# Swapping side chains on a minibinder for a flavodoxin-like protein

The target is a flavodoxin-like domain-containing protein from Lactobacillaceae.

Target sequence: MTNLPKGCGAVSDGADTNAKNKPMQILTNDTRTLIVYFSRSGNTEAQATFAQETLTADMVELVVESPYPANYRASVERATAEREPEEWPAIITKNLPDFSKYDNILLGHPIWAMTIANPMRQFLETVGDQLAGKTVTSFSTNAGYGNGDTQMVLQALLPKSAKILPGYTIHDTKLESTRDQFKNWLLRLPID

Starting binder: MRSARDRKFTPEERAEYQQMAERYTEVILEMKQNGASIEERKAVLREYERILEEKFGTGYFFD

This is the structural model for those sequences.
């Protein structure tokens, strides 16, 4: 059993396990399922890691060029300043795999301001056309407001040919207590 | 005037938000079925986002 990343919780204390680590990348070429995730505090990374192990999927971490600050209020202020004018953060794309190898894409992200976190929004805006023809779903972690408008954003920004499934969301304080529920959701996905 | 950045939603506000999100999701799905382009669907998404901001302000990451 692999260790879950540090930072599981609603608030980053500046000790995120990702602060000094290389971005996550597991590319086996033995699966047609890819997980793409963004995580600030480690909650979504814990979910993505569990999903990868459950599905034996490939997985890549989505990385912003300029990391969010560890201080929570500073992160909220930056995210708000990005969202209000719709000037989403630049993301690193050179580490993303060839999407043509995959039929199924799982998108992991936190919920910020009742919507998809800004880095995943930028992924959809700039890379989303590469999801044409694929089965797409999302799993999110939230701080008490649910999945927000995630389904709408996916339907608006992805090609018509993408088959978008209902997603999964969970309060970020309940990851461990709902692990069986998440596992059941993953195993029931109509993939493979 | 700037949106409130730290306020919590009341149960009524959460219900209104969820109903609006569900309604616009249905609108976008119907647009897709009728052949609307990504640009047309994004325009509806942006209109929804502007209405949300005026009505509810910016949401919070925490309680």
């Amino acid at each position: 059993m692999t260790n879950l990343p540090k930072g599981c919780g609603a608030v980053s204390d500046g000790a995120d396990t990702n602060a000094k680590n290389k971005p996550m990348q597991i590319l086996t070429n033995d699966t047609r399922t890819l997980i793409v995730y963004f995580s600030r505090s480690g909650n979504t990374e814990a979910q993505a890691t569990f999903a990868q192990e459950t599905l034996t999927a490939d997985m890549v971490e989505l990385v912003v060029e300029s990391p969010y600050p560890a201080n929570y209020r500073a992160s909220v202020e930056r995210a708000t300043a990005e969202r209000e004018p719709e000037e989403w953060p630049a993301i690193i794309t050179k580490n993303l795999p060839d999407f043509s190898k995959y039929d199924n894409i799982l998108l992991g992200h936190p919920i910020w301001a009742m919507t998809i976190a800004n880095p995943m929004r930028q992924f959809l805006e700039t890379v989303g056309d590469q999801l044409a023809g694929k089965t797409v779903t999302s799993f999110s972690t939230n701080a008490g407001y649910g999945n927000g408008d995630t389904q709408m954003v996916l339907q608006a920004l992805l090609p018509k040919s993408a088959k978008i499934l209902p997603g999964y969301t969970i309060h970020d304080t309940k990851l461990e207590s709902t692990r069986d529920q998440f596992k059941n959701w993953l195993l029931r996905l109509p993939i493979d | 005037m700037r949106s409130a950045r730290d306020r919590k939603f009341t149960p009524e506000e959460r219900a209104e938000y969820q109903q609006m999100a569900e309604r616009y999701t249905e609108v976008i799905l119907e647009m897709k079925q009728n052949g609307a382009s990504i640009e047309e669907r994004k325009a509806v998404l942006r209109e929804y986002e502007r209405i949300l901001e005026e009505k509810f302000g910016t949401g919070y990451f925490f309680d």

Every structure and binding outcome here is a computer prediction, and none has been measured at the bench.

## The binder's opening loop and two helices

What does R5H/K8N/K32A do to the starting binder, our first template?

Result: Computed binding is essentially unchanged. Binder Lys32 gives up its hydrogen bonds to target Gln155 and Lys160, and His5 loses the arginine's salt bridge to target Glu84. Neither link appears essential.

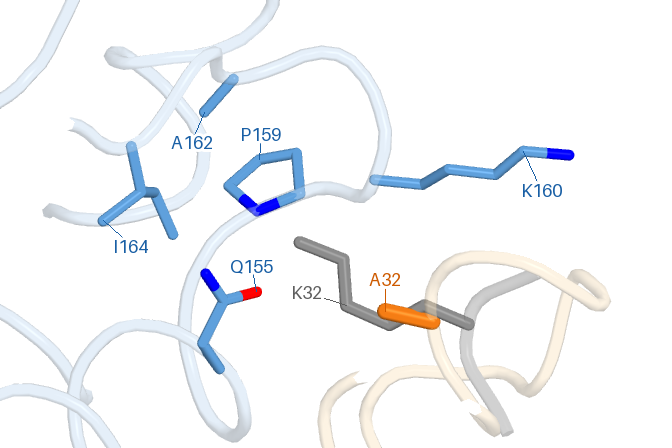
K32A near target Gln155 and Lys160, with the old side chain gray, the new one orange and target residues blue. Only one of the repeated predictions is pictured each time, with dashes for its possible hydrogen bonds; a bond that most other predictions lack is treated as absent in the text.

How does R2Y/L45Y/E53N compare?

Result: The step is computed to be neutral, so the template stays. On the binder's second helix, Tyr45 still rests against target Met152 and Ala156, trading Leu157 for a hydrogen bond to Arg121. Tyr2 reaches target Arg73, but these new contacts bring no net gain.

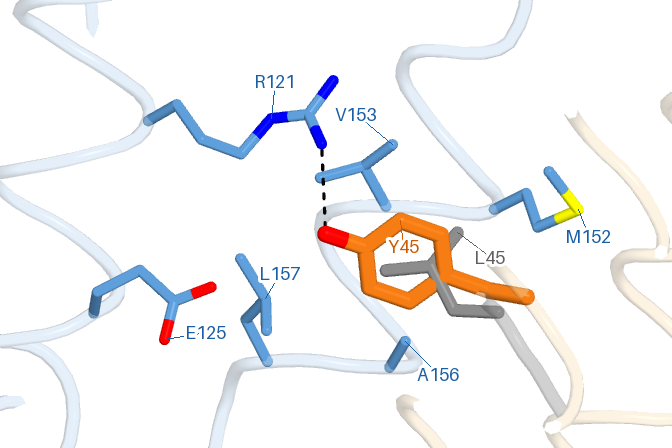
L45Y among target Arg121, Met152, Ala156 and Leu157.

What happens with R41E/Y48F?

Result: Computed binding goes down, and the swaps are dropped. Binder Arg41 donates hydrogen bonds to the backbone of target Gln155 and Leu158, which glutamate cannot do. Phe48 loses the bond to target Asp149, but that bond also disappears harmlessly in the first step, making the arginine the likelier loss.

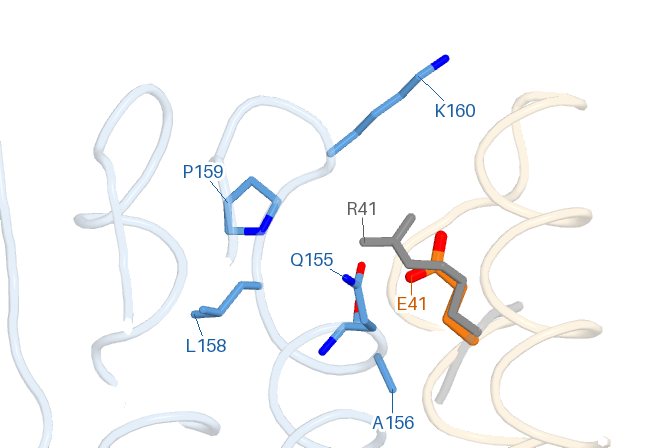
R41E beside target Gln155, Ala156 and Leu158.

What about L29N/I38F/Y48W?

Result: Predicted stability holds level, and the template remains. Binder Trp48 copies the tyrosine, hydrogen bonding to target Asp149 and lying against Met152. Asn29 keeps the leucine's contact with target Gln155, while Phe38 settles against target Leu157.

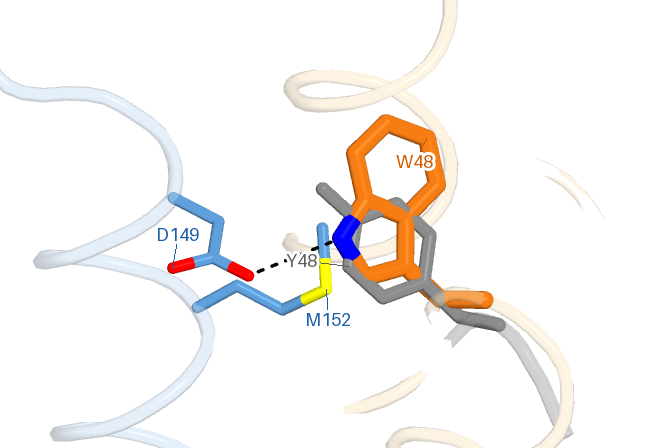
Y48W with target Asp149 and Met152.

## The binder's tail and the helical face

How does the complex respond to Q33E/Y60G?

Result: The pair is predicted to stabilize it and becomes the template. Neither position makes much contact before or after, but neighboring binder Phe61 gains backbone hydrogen bonds to target Ala113 and Tyr145. Glycine's flexibility may let the tail settle, although Glu33, near target Lys160, could also contribute.

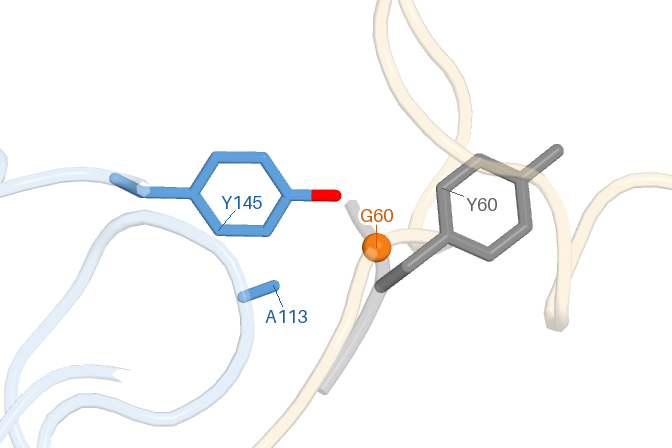
Y60G near target Ala113 and Tyr145.

Where does R2Y/K32A/E49Q lead?

Result: Computed binding goes up, and all three swaps carry forward. Binder Glu49 pairs with target Arg121 but sits close to the like-charged Glu86. Neutral Gln49 gives up both interactions and hydrogen bonds to target Asp149. It is the plausible contributor, since the other two swaps appear in earlier neutral steps, though it is never tested alone.

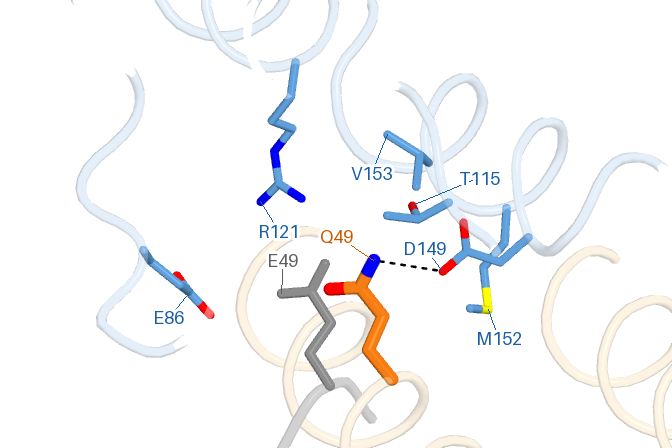
E49Q among target Glu86, Arg121 and Asp149.

What is the effect of K8W/Y17S/L45F?

Result: This step is computed to be strongly unfavorable and is discarded. No reliable bound arrangement emerges, so the new contacts are unknown. In the template, binder Tyr17 covers target Met114 and Gly148, a surface serine is probably too small to fill. Phe45 might crowd the target's Met152 patch, but tyrosine is tolerated there earlier.

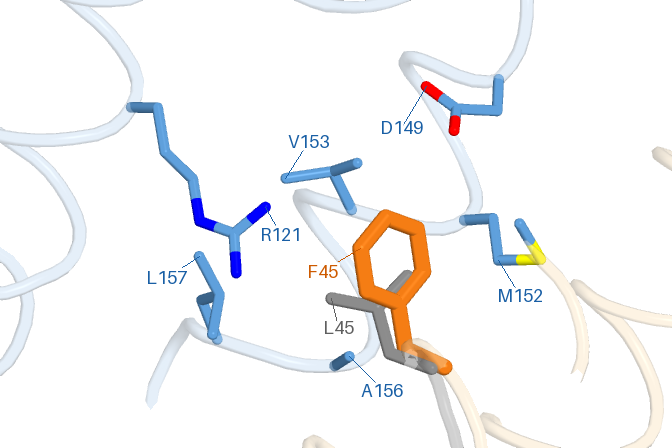
L45F, overlaid on the template's pose, near target Met152, Val153, Ala156 and Leu157.

## The target's strands and loops

What comes of R14L/R46D/F62S?

Result: Computed binding stays about the same despite a shifted pose, and the template stands. Binder Phe62 nestles among target Tyr72, Val76, Ala79 and Trp112, whereas Ser62 moves to hydrogen bond with target Thr141 and Asp172. Binder Asp46 approaches the like-charged target Glu86 but gains a salt bridge to Arg121. Gains and losses may cancel.

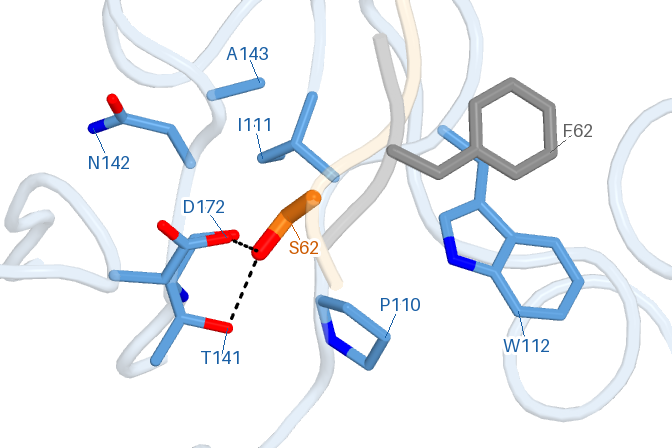
F62S near target Trp112, Thr141 and Asp172.

How does F61M/D63I fare in the tail?

Result: It is computed to be neutral and is left behind. Binder Met61 contacts target Tyr72 in place of Tyr145. Ile63 cannot make the aspartate's side-chain hydrogen bonds to target Ser41, Asn43 and Thr141, but it removes a negative charge beside target Asp172, which may compensate.

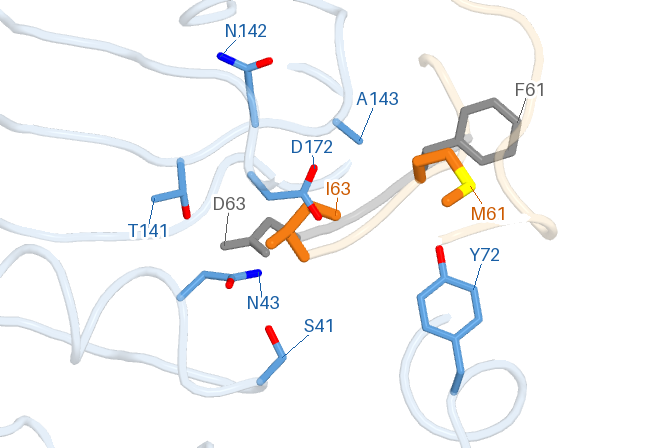
D63I and F61M with target Ser41, Asn43, Tyr72, Thr141 and Asp172.

What does R14D/E53Q change?

Result: The prediction hardly moves, and neither does the template. Binder position 14 loses its hydrogen bond to the backbone of target Gly144, and position 53 its salt bridge to target Arg83. Both links look dispensable.

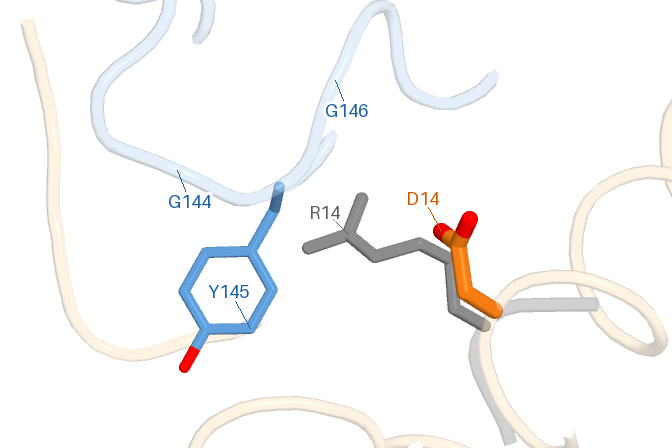
R14D near target Gly144 and Tyr145.

## Around target Met152, Gln155 and Gly144

What follows from Y2G/I28T?

Result: Computed binding goes down sharply, so neither swap is kept. On the binder's first helix, Ile28 spans target Met152, Gln155 and Ala156, while the smaller, polar Thr28 reaches only Gln155. Since binder Tyr2 merely grazes target Arg73, lost hydrophobic packing at 28 is the likelier cause.

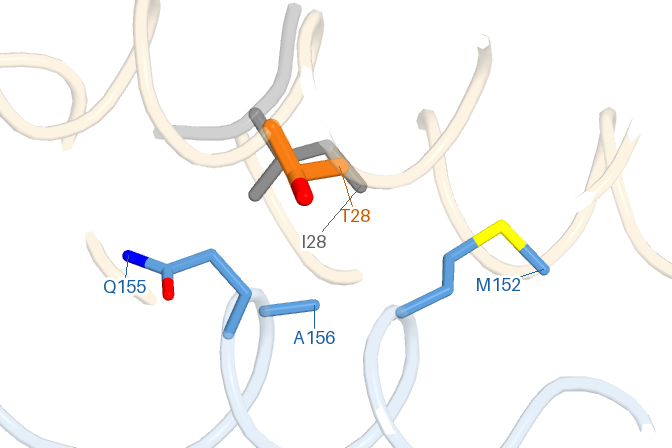
I28T facing target Met152, Gln155 and Ala156.

And L29N/A32L/F62V?

Result: These swaps are predicted to destabilize the complex and are set aside. The pose shifts: binder Val62 leaves the target's Tyr72 pocket for Asn142, Ala143 and Asp172, and binder Tyr17 loses target Gly148. Leu32 adds contact with target Gln155 and Lys160, to no avail. Serine at 62 also leaves the pocket, in a neutral step, so perhaps valine suffers from lacking its compensating side-chain hydrogen bonds.

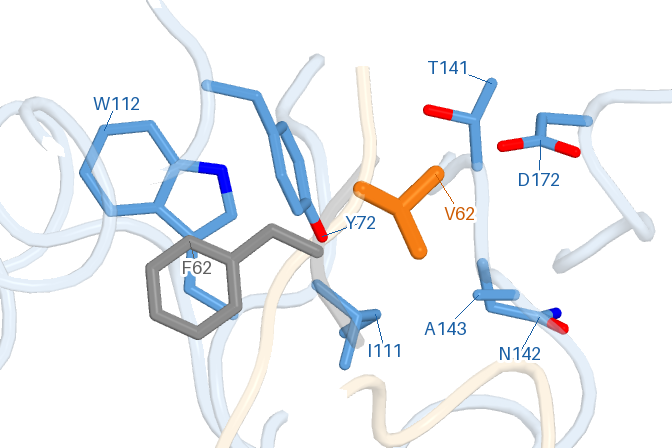
F62V with target Tyr72, Asn142, Ala143 and Asp172.

What does K8P/I28L bring?

Result: The step is computed to be favorable and gives a new template. Binder Lys8 has no lasting contact, whereas Pro8 rests on target Gly144 and binder Phe9 gains a backbone hydrogen bond to that glycine. Proline may stiffen the loop in a useful shape. Leu28 touches the same three target residues as isoleucine, and its share cannot be separated.

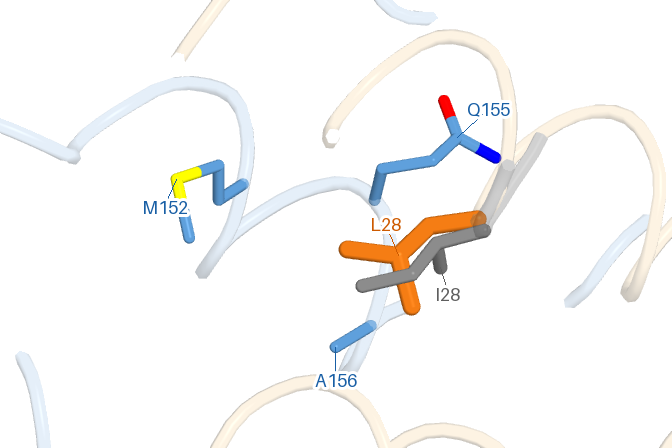
I28L against target Met152, Gln155 and Ala156.

How does P8D/K42N play out?

Result: Computed binding goes down, and the template is retained. Binder Asp8 only brushes target Gly144, and Phe9's backbone bond disappears. Asn42 still touches target Leu157 but has no charge to replace the lysine's salt bridge with target Glu125. Either loss could matter.

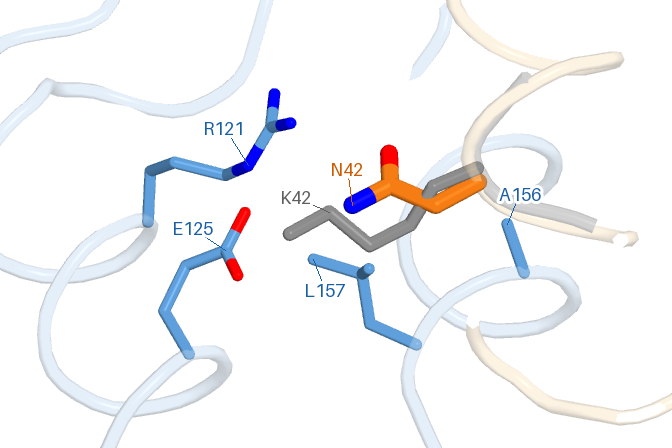
K42N near target Glu125 and Leu157.

## Target Tyr145 and its surroundings

What about R7D/A32S/F61L?

Result: No real change is predicted, so the template holds. Binder position 7 bonds to target Tyr145 through its backbone, which probably explains why charge reversal is tolerated. Leu61 keeps the ring's contacts with target Ala143 and Tyr145, and Ser32 stays peripheral.

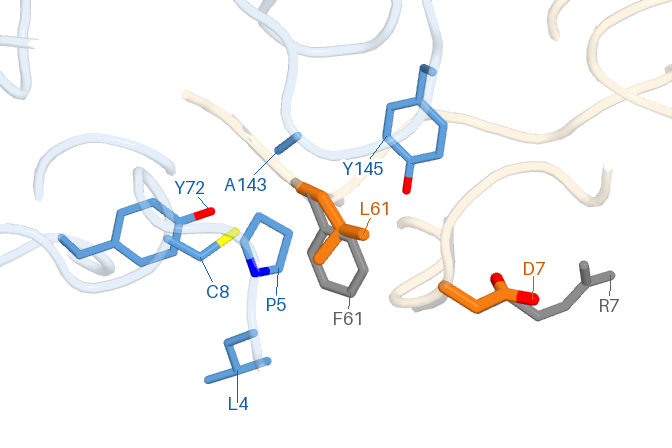
F61L and R7D around target Ala143 and Tyr145.

What does Y17F/D63N do?

Result: It is computed to be neutral and is not adopted. Binder Phe17 still covers target Met114 and Gly148, suggesting the ring matters more than the hydroxyl. Asn63 turns repulsion from target Asp172 into a hydrogen bond, but loses bonds to target Ser41 and Asn43.

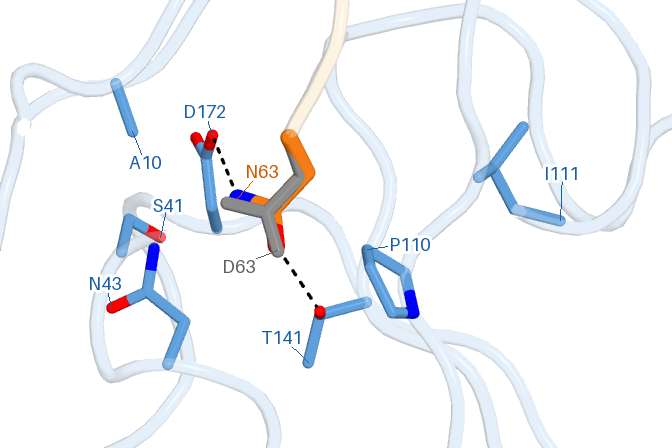
D63N among target Ser41, Asn43, Thr141 and Asp172.

## What this target wants

The best design carries R2Y/K8P/I28L/K32A/Q33E/E49Q/Y60G. It is predicted to bind far better than the start, with a confidently modelled interface.

Final binder: MYSARDRPFTPEERAEYQQMAERYTEVLLEMAENGASIEERKAVLREYQRILEEKFGTGGFFD

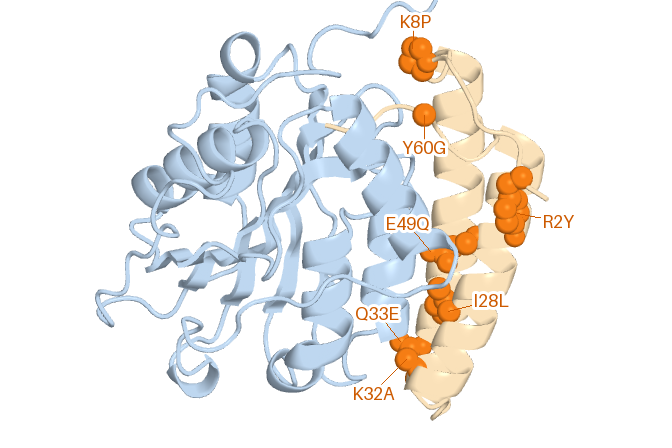
The final complex, with the target pale blue, the binder pale orange and changed side chains as orange spheres.

The predictions favor hydrophobic cover for target Met152 and Ala156, with leucine or isoleucine at binder 28, supported by Tyr24, Leu45 and an aromatic at 48. They also favor a ring at binder 17 over target Met114. Around this core, the favored binder has Arg41 bonding to the target backbone, Lys42 pairing with target Glu125 and neutral Gln49 meeting target Asp149.

In the binder's loops, Pro8 and Gly60 accompany new backbone bonds around target Gly144 and Tyr145, and Phe62 fills the pocket by target Tyr72. Binder positions 7, 14, 53, 61 and 63 tolerate change.

Because swaps come in groups, individual blame is an inference. The predictions nonetheless argue against small polar residues at binder 17 or 28, an acid at 41, valine at 62, and giving up Pro8 and Lys42 together.